# Substitutions in a minibinder against a Micrococcales response regulatory domain

Target sequence: MTSARTAVIIEDDQDIRELLTIILGQSGYEVHAAETGMAGVDAVRLHRPALVTVDVGLPDMDGFEVTERIRPLCQSHIIMLTARSGEMDTVTGLEAGADEYLTKPFRAHELRARVEALAAREVPEDA

Starting binder sequence: NLNRPLNIPQLIAEVRVFKRLVEEVRRQLQIHERAAGGRPLSYFGRKFARLLARLIEQEAHYRRRLADAEAAAA

Predicted starting complex, target first:
């Protein structure tokens, strides 16, 4: 069985979007990027992705609100990315529905490993 | 937008972001260069190289703006 995995990246910074696109492309994802929180919600609704990355600092809304909005739309694995580090931000992200929370800058291999481990689990061991 | 108005703390933050991105993408490019062993870079290696060049330019841009803003505030 072979199928393309779909990911949505919600990130307003062009360079970070491209970096994430390269990393997820290396892991076999078909990537759709959104530059705003609202565009991101629309992309998740449309594409029903297996993976979503959500930056906390978006121009129209914060990423926690985006995560709260997309959580009921999909069973995607949601990774939040932030420049902030702090126990309160981590708790807030998990309460919004995120599955993981990474502080920028992250090392590419850390993100890749998490994404590839997820892909291994999403392929059902059942039949 | 490279030219949008930013105050000094915002410029410091931008410099920090791009400095860290340059460091990470340079690391990724080096991995691909070593894997290529003198052969042409792979598809993803070439994408990292193009991204690195743009990030270096962005870091330099924000460093210049920060220096100008600091001089104006002195």
């Amino acid at each position: 069985m072979t199928s393309a995995r779909t990911a949505v990246i919600i990130e307003d910074d062009q360079d970070i979007r491209e970096l994430l696109t390269i990393i997820l492309g290396q892991s076999g994802y078909e990537v759709h990027a959104a530059e705003t929180g609202m565009a991101g919600v629309d992309a998740v609704r449309l594409h029903r992705p297996a993976l979503v990355t959500v930056d906390v600092g978006l121009p129209d809304m914060d990423g926690f609100e985006v995560t709260e909005r997309i959580r009921p739309l999909c069973q995607s694995h949601i990774i939040m990315l932030t420049a902030r580090s702090g126990e309160m931000d981590t708790v807030t992200g998990l309460e919004a529905g995120a599955d993981e929370y990474l502080t920028k800058p992250f090392r590419a291999h850390e993100l890749r490993a998490r994404v590839e481990a997820l892909a291994a689990r999403e392929v059902p061991e059942d039949a | 937008n490279l030219n949008r108005p930013l105050n000094i703390p915002q410029l410091i933050a931008e410099v920090r972001v791009f400095k860290r991105l340059v460091e990470e993408v340079r690391r990724q490019l080096q991995i691909h260069e070593r894997a290529a062993g003198g052969r042409p870079l792979s598809y993803f290696g070439r994408k990292f190289a193009r991204l690195l060049a743009r990030l270096i330019e962005q870091e330099a841009h924000y460093r210049r703006r920060l220096a100008d803003a600091e001089a104006a505030a002195a």

The target was a response regulatory domain-containing protein from Micrococcales. Its site comprised an acidic patch (D13, D15, E18), a largely nonpolar helical surface (I16, L19, I22) ending at G25 and Q26, and a loop from K104 to R107 leading into a helix bearing A108 and R112. The 74-residue minibinder covered this site with two helices, helix 1 lying mainly along the target loop and helix 2 spanning target D15 to Q26.

All structures and changes in binding described here came from computation, not experiment. Each design was made from the parent sequence, meaning the best found up to that point, and was compared with it.

## Central contacts of the two helices

The first design combined V25H in helix 1 with L55K in helix 2. Binder V25 had rested against target L19, and L55 against target D15. After these substitutions, the binder showed a loss in predicted affinity relative to the parent sequence. No reliable pose was obtained. Polar side chains may have been poorly accommodated where aliphatic ones had packed, although the two effects could not be separated.

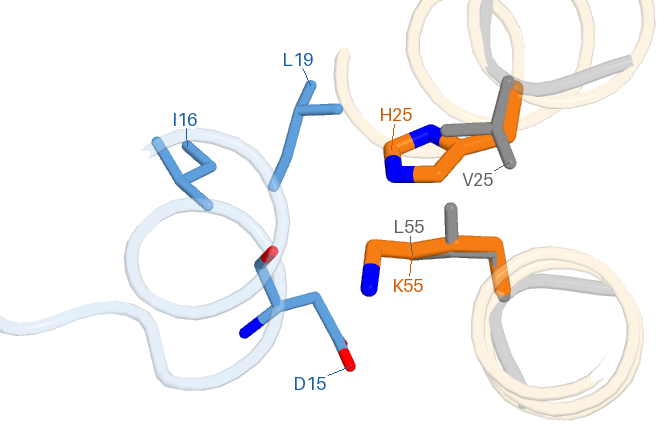
V25H and L55K laid onto the parent pose near target D15, I16 and L19, with old side chains gray, new ones orange and target residues blue. Throughout, dashed lines are the polar contacts of just the one model drawn; some don't hold up in repeat predictions, and the text doesn't count them.

The binder was next altered by Q28R, at a helix 1 glutamine that contacted target A108 and hydrogen-bonded to target R112. Its modelled grip on the target was thereby loosened. The variant could not be placed with confidence, but an arginine here would plausibly have exchanged a hydrogen bond for repulsion between positive charges.

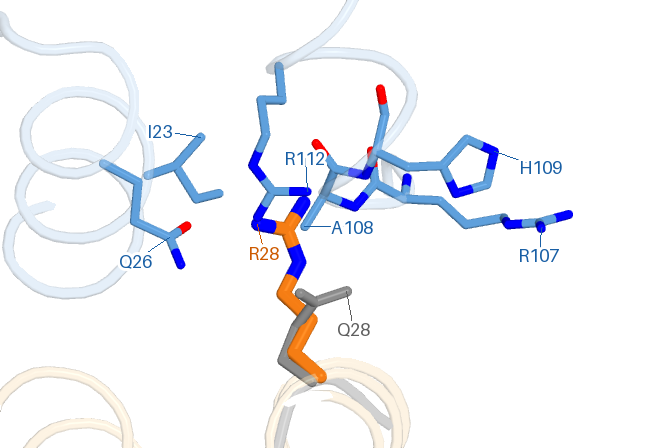
Q28R laid onto the parent pose, with target Q26, R107, A108 and R112 among the residues shown.

E24L and Q58Y were introduced together. Binder E24, in helix 1, had lain against target R107 and A108 and accepted a hydrogen bond from the A108 backbone, while Q58, in helix 2, had hydrogen-bonded to target D15. Against this target, the pair was predicted to be unfavorable. The new contacts were uncertain, and the loss of either hydrogen bond could have been responsible.

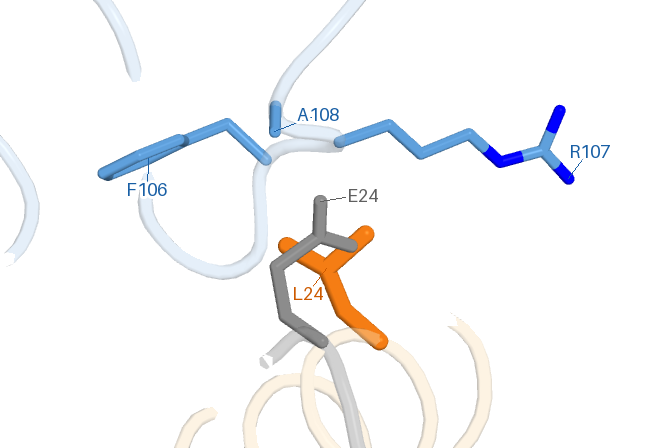
E24L beside target F106, R107 and A108.

## Helix 1 and the target loop

V17F enlarged a helix 1 valine that had made no consistent contact with the target. The substitution was computed to be favorable for binding and was carried forward in the parent sequence. F17 reached target I16, K104 and P105, suggesting that the ring bridged the target helix and loop across a gap too wide for valine. Elsewhere, binder R54 gained contact with target Q14, and binder V25 lost contact with target L19.

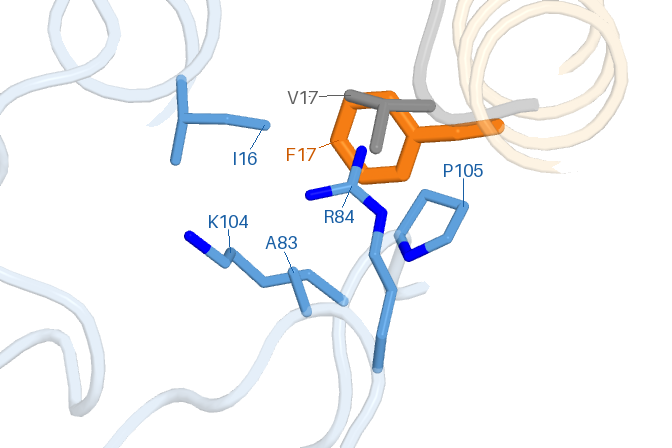
V17F with target I16, A83, R84, K104 and P105.

## Helix 2 and the acidic patch

R54Q removed the charge from a helix 2 arginine that touched target Q14 and formed salt bridges with target D15 and E18. For predicted binding, the substitution was very harmful. No dependable complex emerged. Glutamine can donate hydrogen bonds, but it was probably a poor replacement for a longer, positive side chain facing these carboxylates.

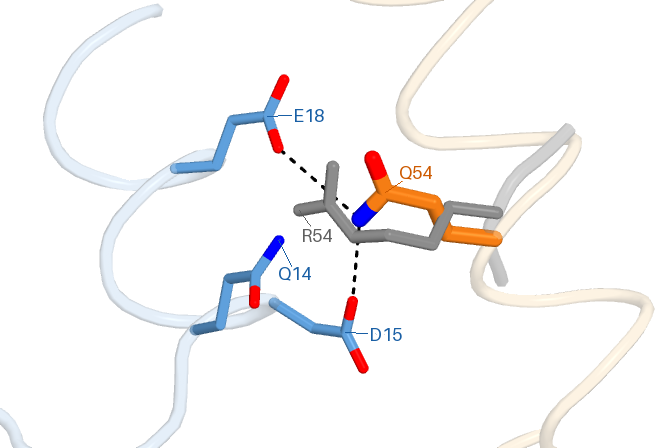
R54Q opposite target Q14, D15 and E18.

F17G was paired with L51K. Binder F17 had covered target I16, K104 and P105, and L51, in helix 2, had nestled among target D15, E18 and L19. After both substitutions, computed affinity fell far below that of the parent sequence, and the binding geometry was unresolved. Glycine removed the ring and may have destabilized helix 1, while lysine would have brought a charge close to target L19. Either could have contributed.

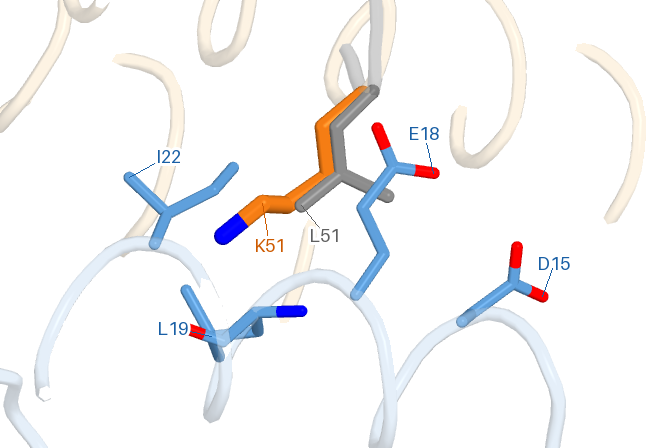
L51K laid onto the parent pose near target D15, E18, L19 and I22.

The binder was then altered by F18L and R54Y. Its helix 1 residue F18 had only grazed target D15, whereas R54 had paired with target D15 and E18. Its predicted hold was greatly weakened, and no pose could be trusted. Loss of the positive charge was a plausible cause, as with R54Q, although a contribution from F18L was not excluded.

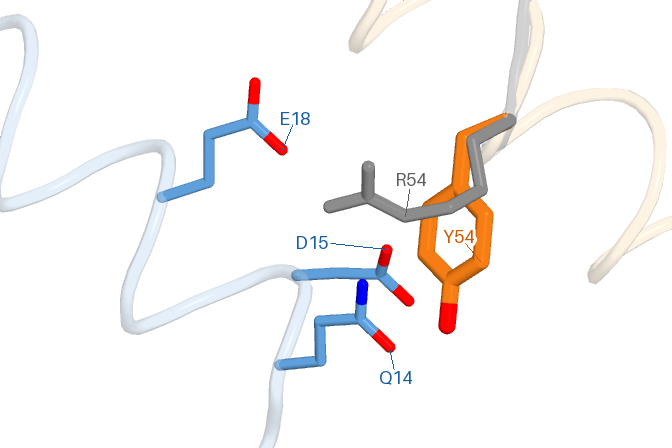
R54Y laid onto the parent pose near target Q14, D15 and E18.

L51K and Q58R placed two positive residues on helix 2, where L51 had contacted target D15, E18 and L19 and Q58 had hydrogen-bonded to target D15. Toward the target, the combination was modelled as strongly unfavorable. Neither new side chain could be reliably located. Both designs containing L51K had fared badly, which cast suspicion on the lysine without isolating it.

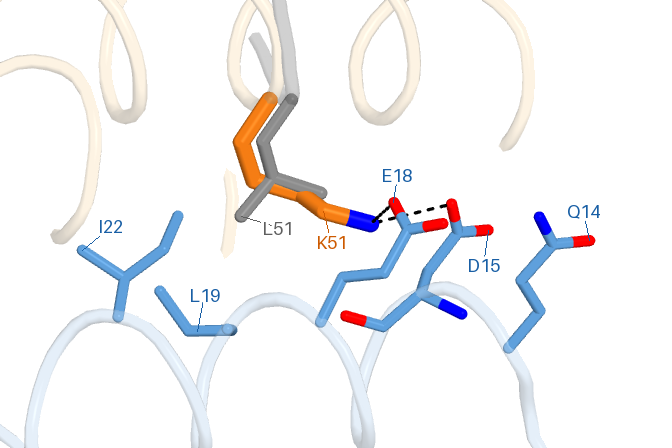
L51K among target Q14, D15, E18, L19 and I22.

R54M put a long, flexible, uncharged side chain in place of the binder arginine that bridged target D15 and E18. It was predicted to be highly unfavorable for binding and gave no well-defined pose. Since both a polar and a nonpolar replacement had failed on their own, the charged group of arginine appeared to matter more than its aliphatic stem.

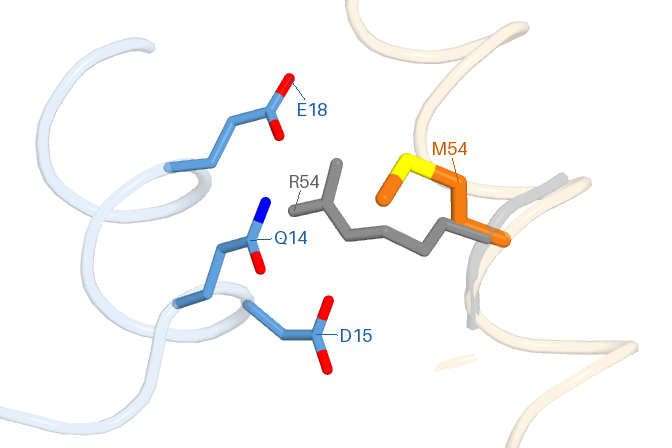
R54M laid onto the parent pose near target Q14, D15 and E18.

E14Q and L51V were two conservative substitutions. Binder E14, in helix 1, had no persistent target contact, while L51 sat against target D15, E18 and L19. For modelled binding, the pair was severely detrimental, and the interface could not be defined. Valine is shorter than leucine and less suited to a helix, so it may have left this space underfilled, but the effect of E14Q was unknown.

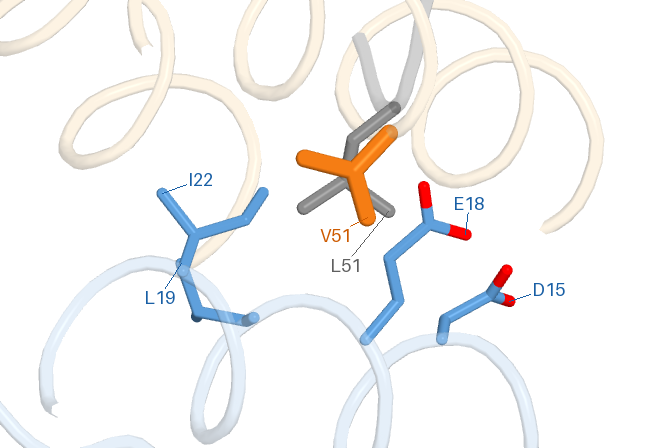
L51V facing target D15, E18, L19 and I22.

## The N-terminal loop and the interface margins

L2R changed a leucine in the binder's N-terminal loop that had no stable contact with the target. After this substitution, the binder showed a gain in predicted affinity, and the design, now carrying L2R and V17F, became the parent sequence. R2 made no stable contact either, so the contacts did not explain the gain. Longer-range attraction to the acidic patch was one possibility.

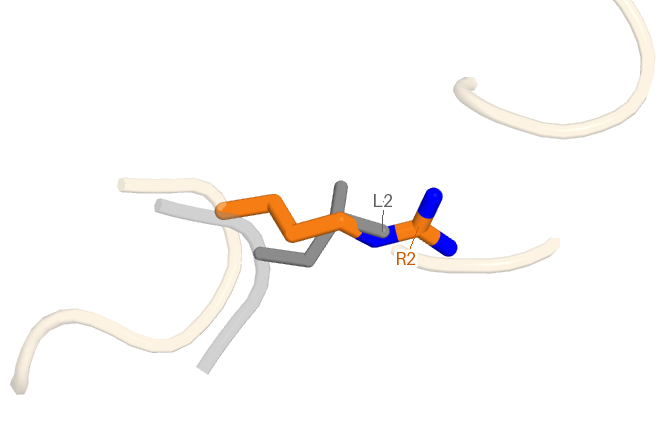
L2R, with no target residue close enough to be drawn.

The binder was altered by F44S, at a helix 2 phenylalanine that lay over target G25 and Q26. Its computed grip was thereby loosened severely, and its position on the target became uncertain. A glycine leaves a flat, exposed stretch of helix that an aromatic ring can cover, and serine was probably too small and polar to do the same.

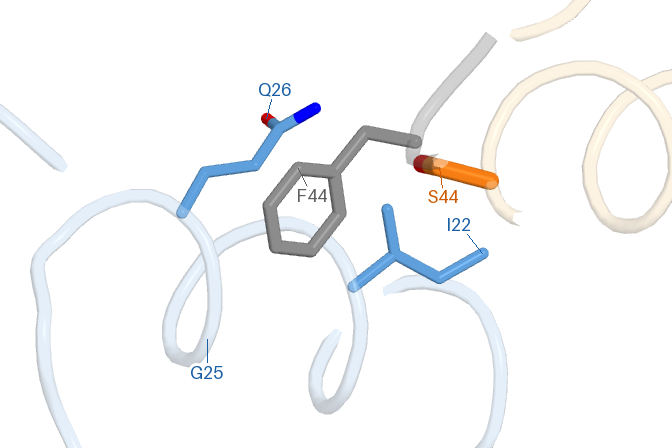
F44S next to target I22, G25 and Q26.

F18T and R20E were both in helix 1, where F18 had brushed target D15 and R20 had leaned on target P105. Against the target, they had little predicted net effect and were not retained. T18 made no lasting contact, E20 still rested on target P105, and the hydrogen bond from binder Q58 to target D15 was lost. The proline contact seemed to rely on the aliphatic part of the side chain, which arginine and glutamate both provide.

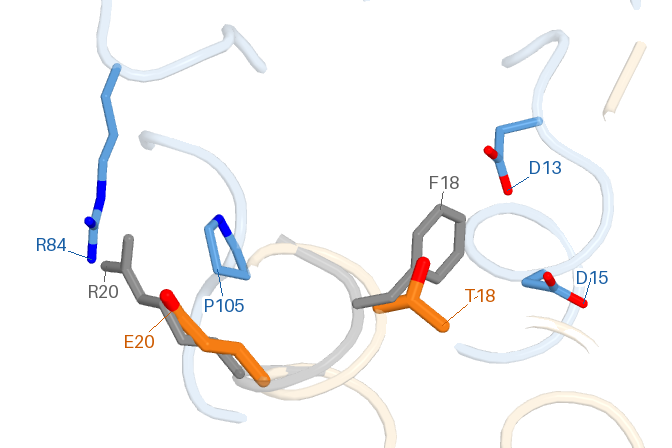
F18T and R20E with target D13, D15, R84 and P105.

R16E reversed the charge of a helix 1 residue that did not steadily engage the target. The substitution was neutral for predicted binding, and the parent sequence was kept. E16 likewise found no regular partner, consistent with a position outside the interface.

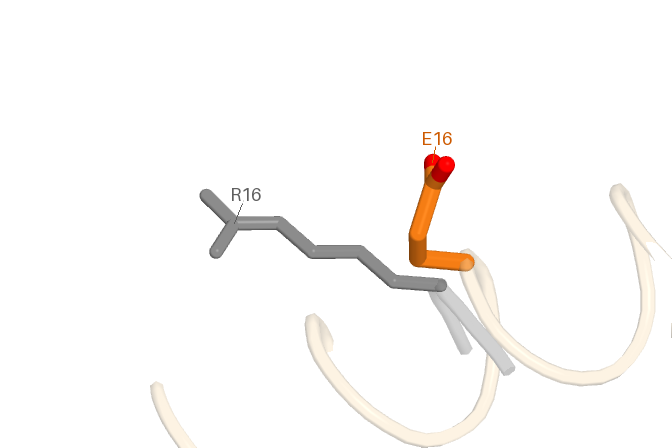
R16E, with no target residue near enough to appear.

## The ends of the helix 2 contact and the binder loop

R54L and Q58A replaced two polar residues of helix 2. R54 had touched target Q14 and formed salt bridges with target D15 and E18, and Q58 had hydrogen-bonded to target D15. For computed binding, the pair was harmful. L54 and A58 only skimmed target D15. Meanwhile, binder R2 formed a salt bridge with target D15, binder K47 formed one with target E18, and binder L21 met target P105. These contacts may have partly compensated, since the loss was smaller than in earlier designs lacking R54.

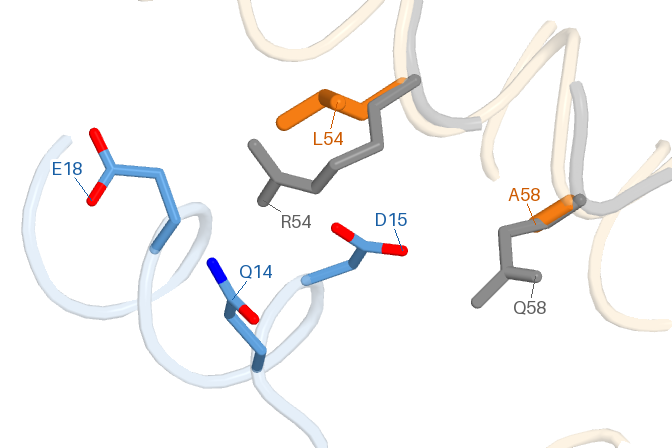
R54L and Q58A opposite target Q14, D15 and E18.

P5N replaced a proline in the binder's N-terminal loop that had no sustained target contact. After the substitution, the binder showed lower predicted affinity than the parent sequence. N5 also lacked such contact, leaving no direct explanation at the interface. Proline restricts the backbone, so its removal may have made the loop more mobile.

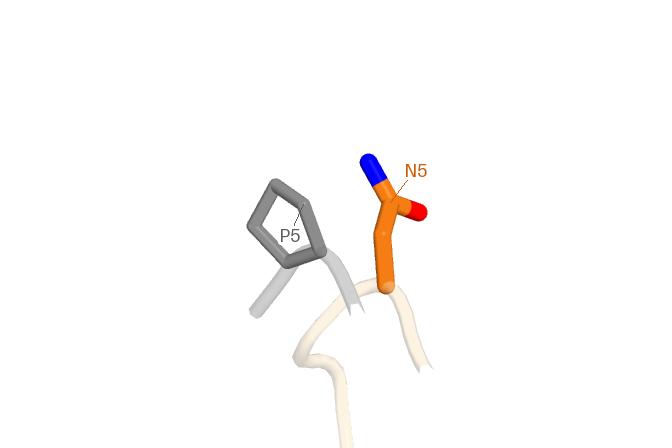
P5N, with no target residue within drawing distance.

The binder was altered by R27H and F44T. R27, in helix 1, had lain against target R107 despite their like charges, and F44 had covered target G25 and Q26. Its modelled hold was much weakened, and no credible pose was found. Any relief of repulsion was apparently outweighed. The result with F44S made loss of the ring the likelier cause, although R27H was not tested alone.

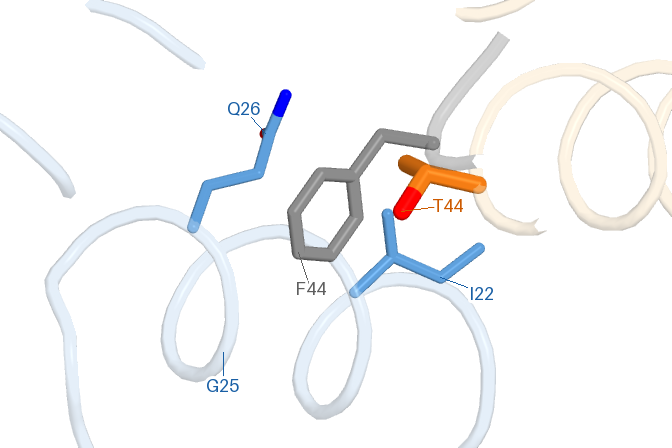
F44T next to target I22, G25 and Q26.

R16E was combined with Q58R. Binder R16 had no regular target partner, and Q58 had hydrogen-bonded to target D15. The pair was predicted to be strongly favorable for binding, and both substitutions were kept. E16 still made no steady contact, whereas R58 formed salt bridges with target D13 and D15. Binder K47 replaced R54 as the salt-bridge partner of target E18, and binder L21 lost contact with target I16. Because R16E alone had been neutral in the same parent sequence, the gain probably arose from R58 engaging more of the acidic patch. This also pointed to L51K as the liability in the earlier design containing Q58R.

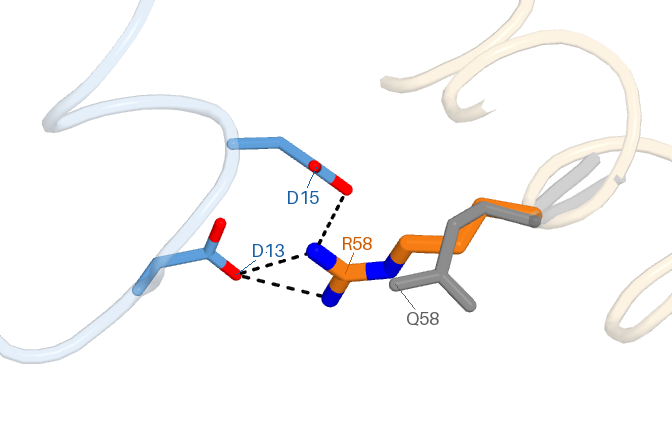
Q58R with target D13 and D15.

## The assembled interface

The best design carried L2R, R16E, V17F and Q58R. It was predicted to bind far better than the starting binder, and its interface was modelled with confidence.

Final binder sequence: NRNRPLNIPQLIAEVEFFKRLVEEVRRQLQIHERAAGGRPLSYFGRKFARLLARLIEREAHYRRRLADAEAAAA

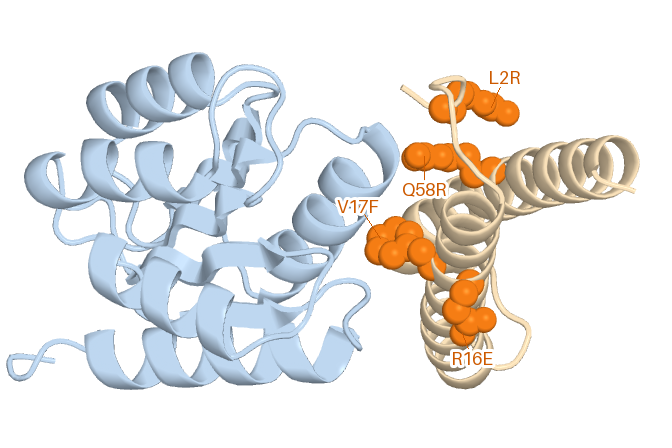
The whole final complex, with the target pale blue, the binder pale orange and the side chains changed by L2R, R16E, V17F and Q58R as orange spheres.

The predictions favored long, positive side chains around the target's acidic patch: binder R58 against D13 and D15, R54 against D15, and K47 against E18. Among these charges they favored leucine at binder position 51, where the side chain also met target L19, with binder L55 packed alongside. Aromatic rings were preferred at two separate sites, binder F17 over target I16, K104 and P105, and binder F44 over target G25 and Q26. Binder F48, which lay on target I22 and Q26, and H32, which hydrogen-bonded to target Q26, were not varied. On helix 1, the favored design kept the hydrogen bonds from E24 to the target A108 backbone and from Q28 to target R112, and E24 also formed a salt bridge with target R107.

The predictions argued against an uncharged residue at binder position 54, a small polar residue at 44 and arginine at 28. Lysine and valine at 51 were also disfavored, as were polar residues at 25 and 55, although these appeared only in paired substitutions. Binder positions 16, 18 and 20 tolerated some change, while R2 and P5 were preferred in the N-terminal loop for reasons that direct contacts did not reveal.